Researcher: An aromatic ring stands out at this site, a phenylalanine on a target helix, flanked by leucine and methionine. The target is a thioesterase domain-containing protein from Pseudomonadota, and the binder is a nanobody.

Target sequence: MTDQNLAAAFNDMNAPFAKMIGVKMTLVTKERLEAELLVTPDHCTVPATMHGGAMMAFADNMGGCGAFLNMPEGMMTTTVESKTNFLRPVPVGQKAFAVTEPVHIGKSLQVWKTEIRREDGKVAAIVTQTQMILAMRG

Starting nanobody: EVQLVESGGGLVQAGESLRLSCAASGSLADVLWAGWYRQPPGKQREGVAAIVFGTKLMYAESVKGRFAISKANAKNTVYLQMNSLRPEDTAVYYCKVIDDEGPYWGQGTQVTVSS

In silico complex, binder last:
Amino acid sequence: MTDQNLAAAFNDMNAPFAKMIGVKMTLVTKERLEAELLVTPDHCTVPATMHGGAMMAFADNMGGCGAFLNMPEGMMTTTVESKTNFLRPVPVGQKAFAVTEPVHIGKSLQVWKTEIRREDGKVAAIVTQTQMILAMRG
Amino acid sequence: EVQLVESGGGLVQAGESLRLSCAASGSLADVLWAGWYRQPPGKQREGVAAIVFGTKLMYAESVKGRFAISKANAKNTVYLQMNSLRPEDTAVYYCKVIDDEGPYWGQGTQVTVSS
């Protein structure tokens, strides 16, 4: 994917939840998605670090996008399971960076992995999501 | 390199329909993105509808169920069917296509919906 990895076009479509939490896509391809999120006080728990739920929301958006872009034509996807291992805090005022890649792309299920990293490169969370592929209603 | 020309805009009454066309100077068969954006008066440009990787349809929440995007590769044309138009749909509508070499924009077509 050349200079047009689709991130800008994707951001312009502004999914409501992604906009609300401040997700900015930086790479969008079928095999890899990257994004960043500036950690604001509204994302934080009491000690001014990114709330675990905010990390989960960030990763959920990423895995959902990956599944959407990789589902078969005429199908839809829904999240069945998401598991997060929280490893390190992300301080307020810093960016969290997500890298999302497929673990498995099947006809009925897809599994996506997201790693959330801090500005210093250390991993803050690892998320694995299972997406079910369903026939579109209608 | 790819030129895009929009057509089909105009003045209509609320509740009416319009179909916008975006004619491309080259093939649309392998584009990564084909879509419609709009710029309402005094506001920033916003995404309306897109076909991603040739098959994945995305719509802005405000137009779901009313607008339909399609692409006719044999005619090198992207369409936006706009039904049940509302005054807030008034905007300049732009076509955007992305291939491996970059994004291309049309010049825009005005859609005005009177109450």

Modeller: That ring is the target's F10, which forms a hydrophobic surface with L6, A9, M13, F68 and L69. All structures and binding effects here are computed, not measured. Numbering is sequential along each chain, with no antibody scheme. Bare names like F10 mean target residues, while positions refer to the binder. The parent sequence is the best design so far.

Researcher: What happens with W to Y at position 33 and F to V at position 53?

Modeller: The design scores below the parent sequence. In CDR1, tryptophan covers L6, A9, F10 and M13, while tyrosine keeps only A9. In CDR2, phenylalanine rests against L6, T29, K30 and L69, where valine makes only glancing contact. Both smaller side chains probably leave hydrophobic surface uncovered.

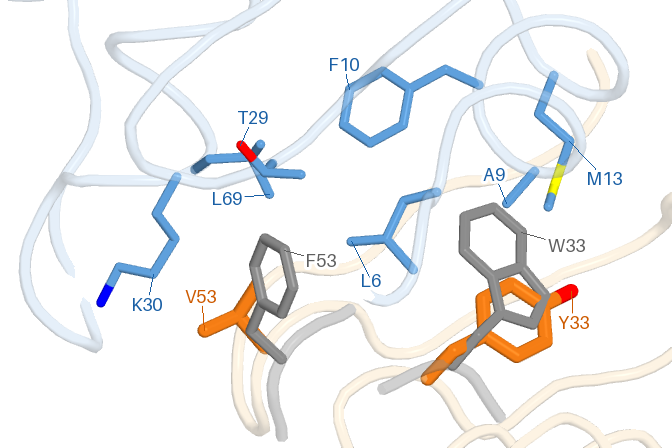
F to V at position 53 and W to Y at 33 near L6, F10 and L69, with old side chains gray, new ones orange and target residues blue. Throughout, dashed lines are the polar contacts of just the one model drawn; the description keeps to bonds found in a majority of the models.

Researcher: And Y to L at position 59 with I to L at position 98?

Modeller: This pair is predicted to weaken binding. Either residue at position 59 only grazes M13. In CDR3, position 98 keeps L6 but trades Q4 for N5. Binder L32 loses L6 and binder F53 loses T29, so altered branching may disturb nearby packing despite gains elsewhere.

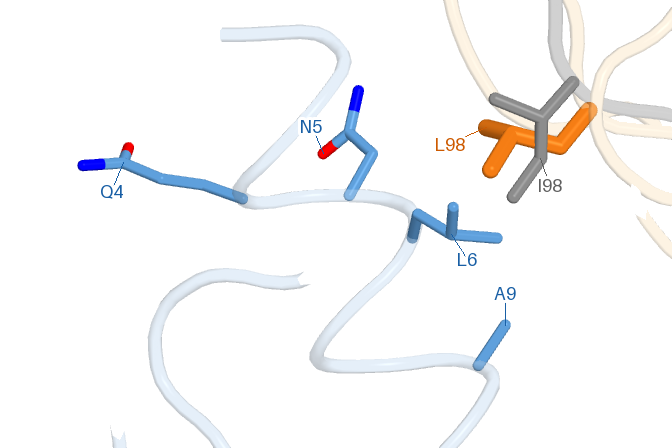
I to L at position 98, beside Q4, N5 and L6.

Researcher: What about L to F at position 32 and T to K at position 55?

Modeller: It is a far poorer predicted binder. The original leucine touches L6 and the threonine touches E73, but the new design has no reliable placement, so contacts cannot explain the loss.

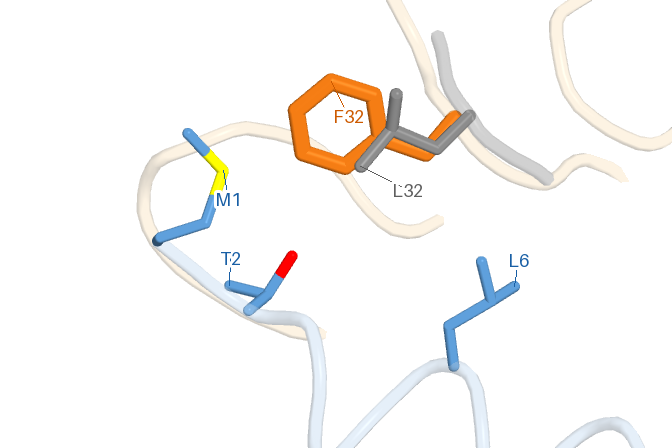
L to F at position 32, near M1, T2 and L6.

Researcher: Next is K to Q at position 56 with Y to L at position 59.

Modeller: These are expected to enhance affinity, and both enter the parent sequence. Like lysine, glutamine lies against F68 and L69 and hydrogen-bonds to the M71 backbone, perhaps more favorably because it brings no charge to a greasy patch. Position 59 still only brushes M13. In the framework, binder Y37 gains a hydrogen bond to D12 and binder E61 reaches P16. Neither substitution can take sole credit.

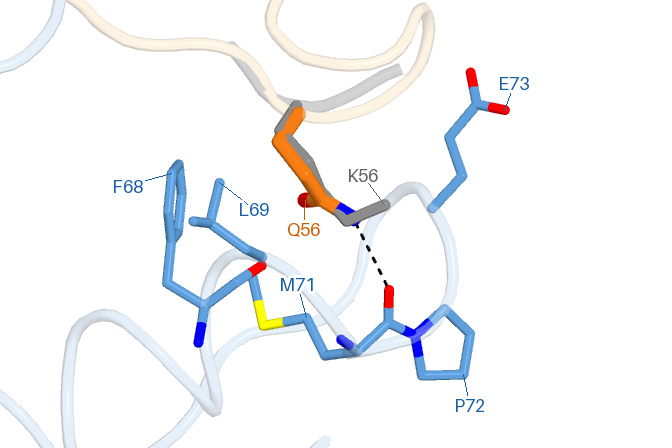
K to Q at position 56, beside F68, L69 and M71.

Researcher: How do T to R at position 55 and L to I at position 59 fare?

Modeller: They score below the parent sequence. Arginine might seem a natural partner for acidic E73, but it simply rests against it, as threonine does. Position 59 stays marginal at M13. The contacts offer no explanation.

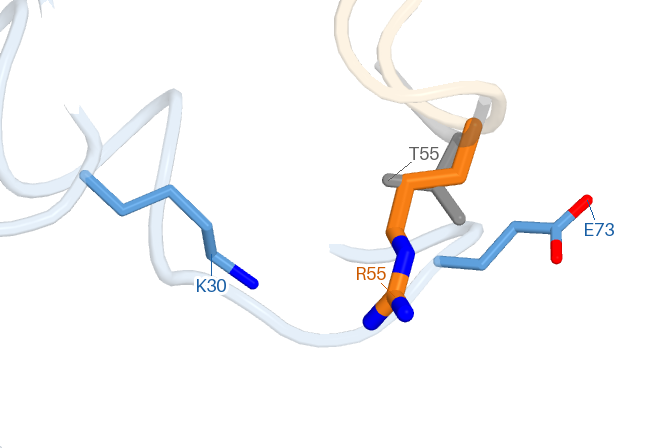
T to R at position 55, near K30 and E73.

Researcher: And F to Q at position 53 with P to L at position 103?

Modeller: Binding is predicted to weaken sharply. The parent sequence has its ring among L6, T29, K30 and L69 and its proline against N5, while this design finds no dependable pose. Polar glutamine may suit those leucines poorly, though the proline could matter too.

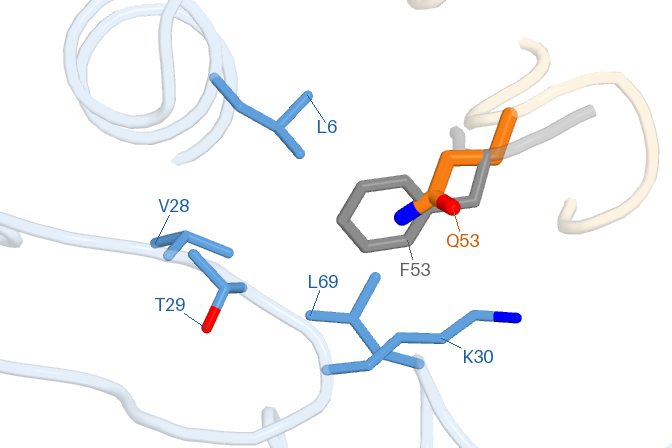
F to Q at position 53, near L6, T29, K30 and L69.

Researcher: What of V to F at position 52 and D to S at position 100?

Modeller: This is a better predicted binder and becomes the parent sequence. Valine touches only L69, whereas phenylalanine also reaches F10, as binder W33 gives up F10 and M13. The ring plausibly fills the space between the two helices better. Position 100 keeps its backbone hydrogen bond to T2, which needs no particular side chain, though losing the charge may contribute.

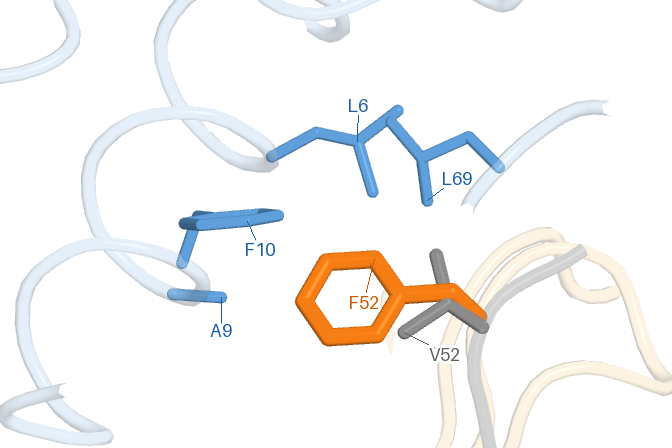
V to F at position 52, among L6, A9, F10 and L69.

Researcher: Take F to W at position 53 with I to L at position 98.

Modeller: Together they are expected to reduce affinity greatly. No trustworthy pose emerges to compare with phenylalanine's contacts or isoleucine's packing on N5 and L6. Tryptophan may be too bulky, but this leucine also appears in an earlier poorer design.

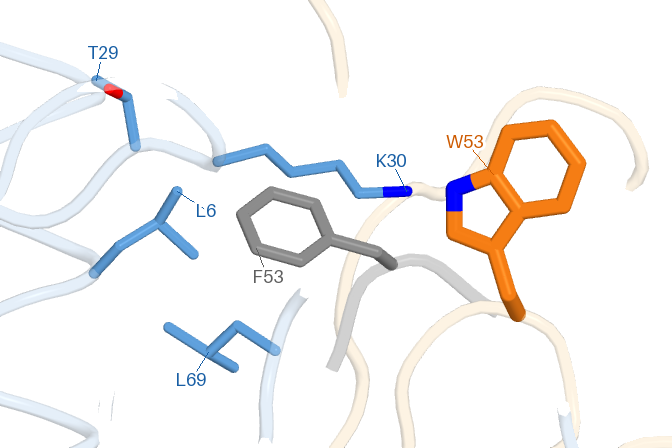
F to W at position 53, laid onto the earlier design's pose near L6, K30 and L69.

Researcher: And F to W at position 52 with F to I at position 53?

Modeller: The design scores far below the parent sequence. Both original rings contact L69, with one also on F10 and the other on L6. The new complex is too uncertain to interpret, but hydrophobicity alone seems insufficient without the matching shape.

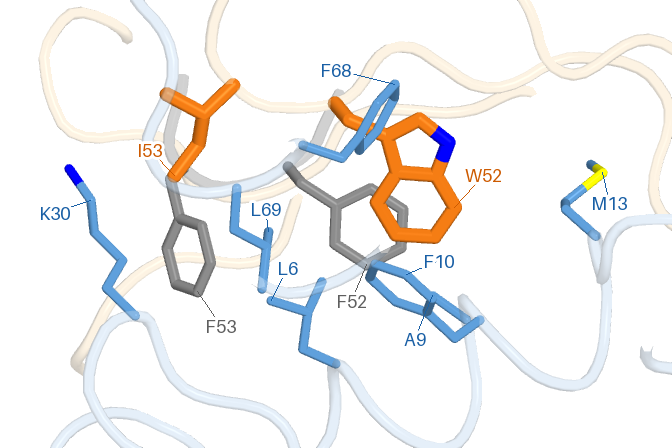
F to W at position 52 and F to I at 53, near L6, F10 and L69.

Researcher: What follows from I to Q at position 98 and S to N at position 100?

Modeller: A much poorer predicted binder. Isoleucine packs against N5 and L6, while glutamine merely skims T2 and D3. Asparagine meets D3, but the backbone hydrogen bond to T2 disappears. Losing nonpolar cover on L6 is a plausible cost.

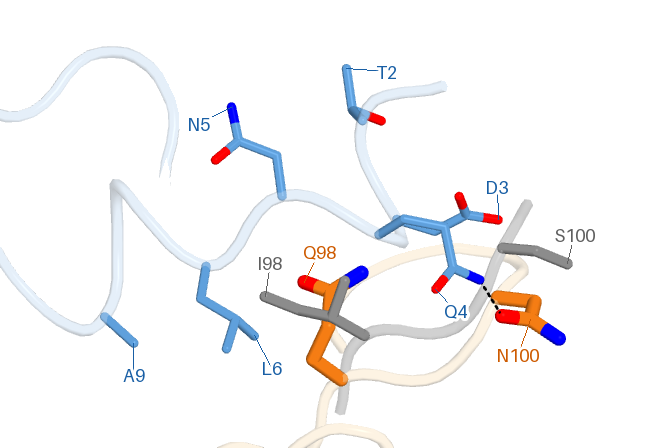
I to Q at position 98 and S to N at 100, near T2, D3 and L6.

Researcher: How about Q to W at position 56 and M to V at position 58?

Modeller: They are predicted to weaken binding considerably. Tryptophan adds F10 and C65 to its contacts but forfeits the hydrogen bond to M71. Methionine spans F10, M13 and F68, whereas short valine reaches only M13. The added bulk apparently cannot repay those losses.

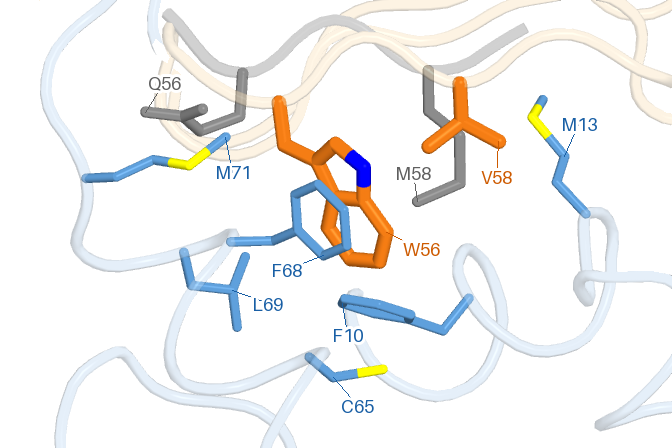
Q to W at position 56 and M to V at 58, near F10, M13, F68 and M71.

Researcher: And A to M at position 34 with P to E at position 103?

Modeller: This design scores above the parent sequence and replaces it. Position 34 has no consistent target contact before or after, and position 103 loses its contact with N5. Binder I98 gains Q4, but that hardly explains the improvement, which may be indirect.

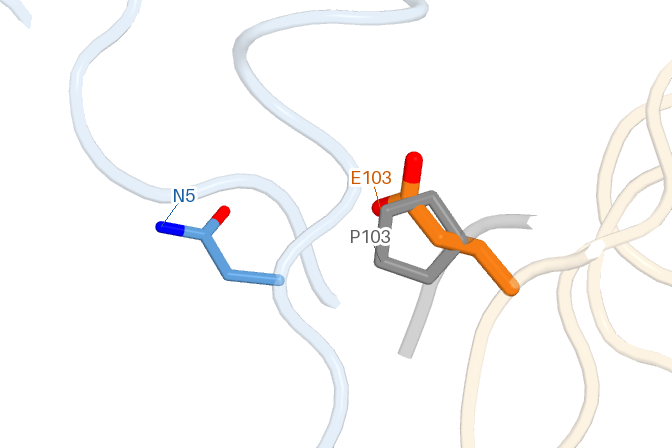
P to E at position 103, near N5.

Researcher: Suppose we have F to V at position 52 and E to P at position 103.

Modeller: These reversions are expected to reduce affinity. Phenylalanine now touches L6, F10 and L69, and valine retains only L69. Proline just brushes Q4, where glutamate has no lasting contact. Binder W33 regains F10 and M13, seemingly without making up for the ring.

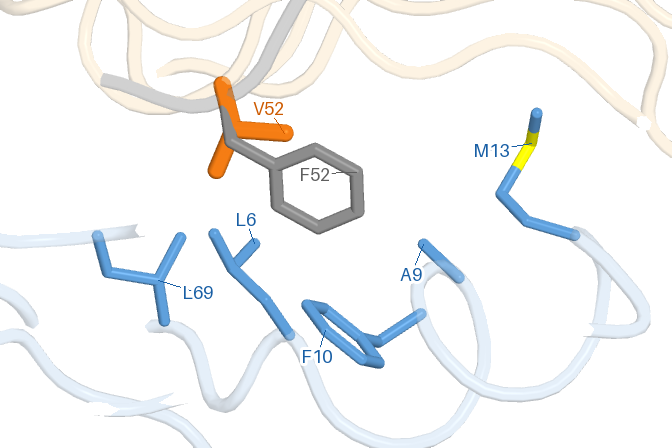
F to V at position 52, among L6, F10 and L69.

Researcher: What about W to Y at position 33 and F to K at position 53?

Modeller: It scores well below the parent sequence. Tyrosine keeps A9 but loses L6. Lysine still touches L69 and hydrogen-bonds to its backbone, yet abandons L6 and T29 and brings a positive charge close to K30. Repulsion and lost packing probably both count.

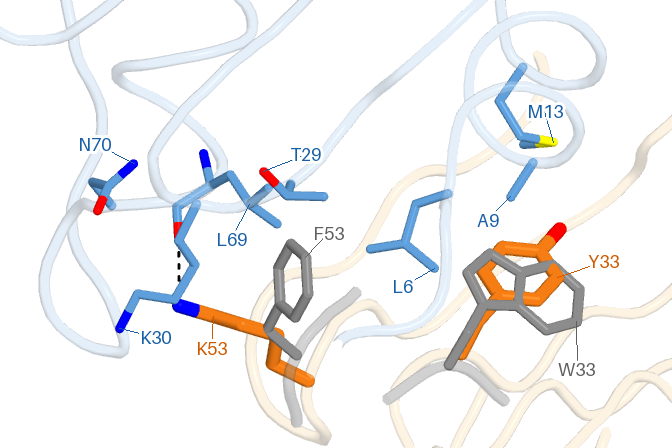
F to K at position 53 and W to Y at 33, near L6, A9, K30 and L69.

Researcher: And F to V at position 52 with Q to K at position 56?

Modeller: A large weakening of binding is predicted. Valine again keeps only L69. Lysine preserves the M71 hydrogen bond but loses L69, and binder Y37 loses its bond to D12. The drop exceeds that with valine and the restored proline, hinting that glutamine suits position 56 better.

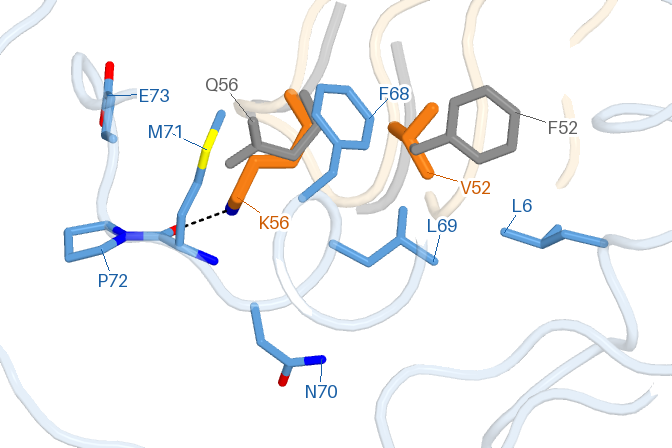
Q to K at position 56 and F to V at 52, near F68, L69 and M71.

Researcher: How do M to L at position 58 and L to Y at position 59 compare?

Modeller: They make a far poorer predicted binder. Leucine touches F10, M13 and F68 just as methionine does, and position 59 remains peripheral. Binder L32 and I98 lose Q4 while CDR3 gains backbone bonds to T2. These shifts do not explain so large a fall.

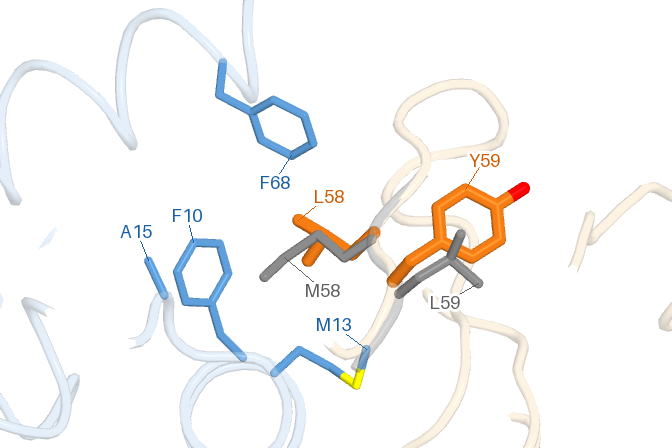
M to L at position 58 and L to Y at 59, near F10, M13 and F68.

Researcher: And F to V at position 52 with M to K at position 58?

Modeller: Affinity is expected to fall steeply. Valine holds F10 and L69 but loses L6. Lysine reaches the same F10, M13 and F68 as methionine, but probably pays for placing a charge among them.

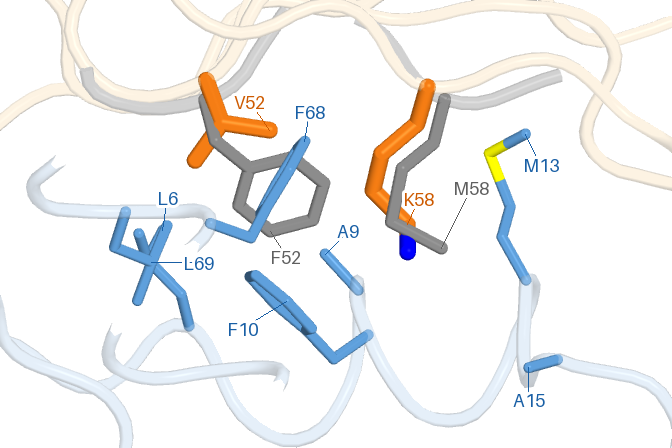
M to K at position 58 and F to V at 52, near F10, M13, F68 and L69.

Researcher: Which design is best overall, and what does this target want?

Modeller: The best carries binder M34, F52, Q56, L59, S100 and E103. It scores far above the start, with a confidently predicted interface.

Final nanobody: EVQLVESGGGLVQAGESLRLSCAASGSLADVLWMGWYRQPPGKQREGVAAIFFGTQLMLAESVKGRFAISKANAKNTVYLQMNSLRPEDTAVYYCKVIDSEGEYWGQGTQVTVSS

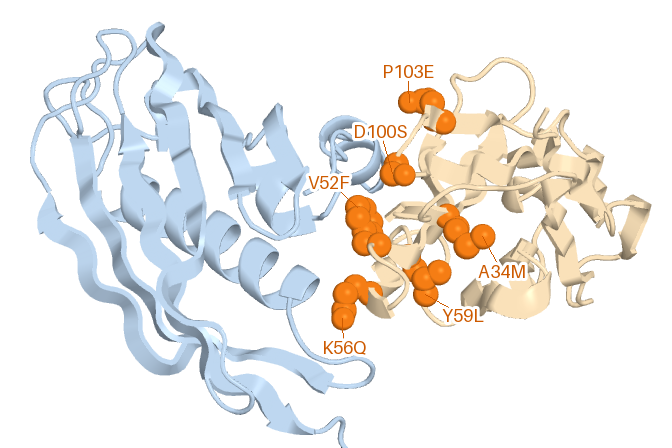
The final complex, with the target pale blue, the binder pale orange and side chains that differ from the start as orange spheres.

Modeller: Substitutions come in pairs, so individual preferences are inferences. The predictions favor phenylalanines at positions 52 and 53 to cover L6, F10 and L69, and flexible, nonpolar methionine at 58 across F10, M13 and F68. Tryptophan at 33 and isoleucine at 98 add packing on L6. At the edges, they favor neutral glutamine at 56 bonding to the M71 backbone, while tyrosine at 37 pairs with D12. They disfavor shrinking those hydrophobic side chains, enlarging either phenylalanine to tryptophan, and placing positive charge beside K30 or on the hydrophobic patch.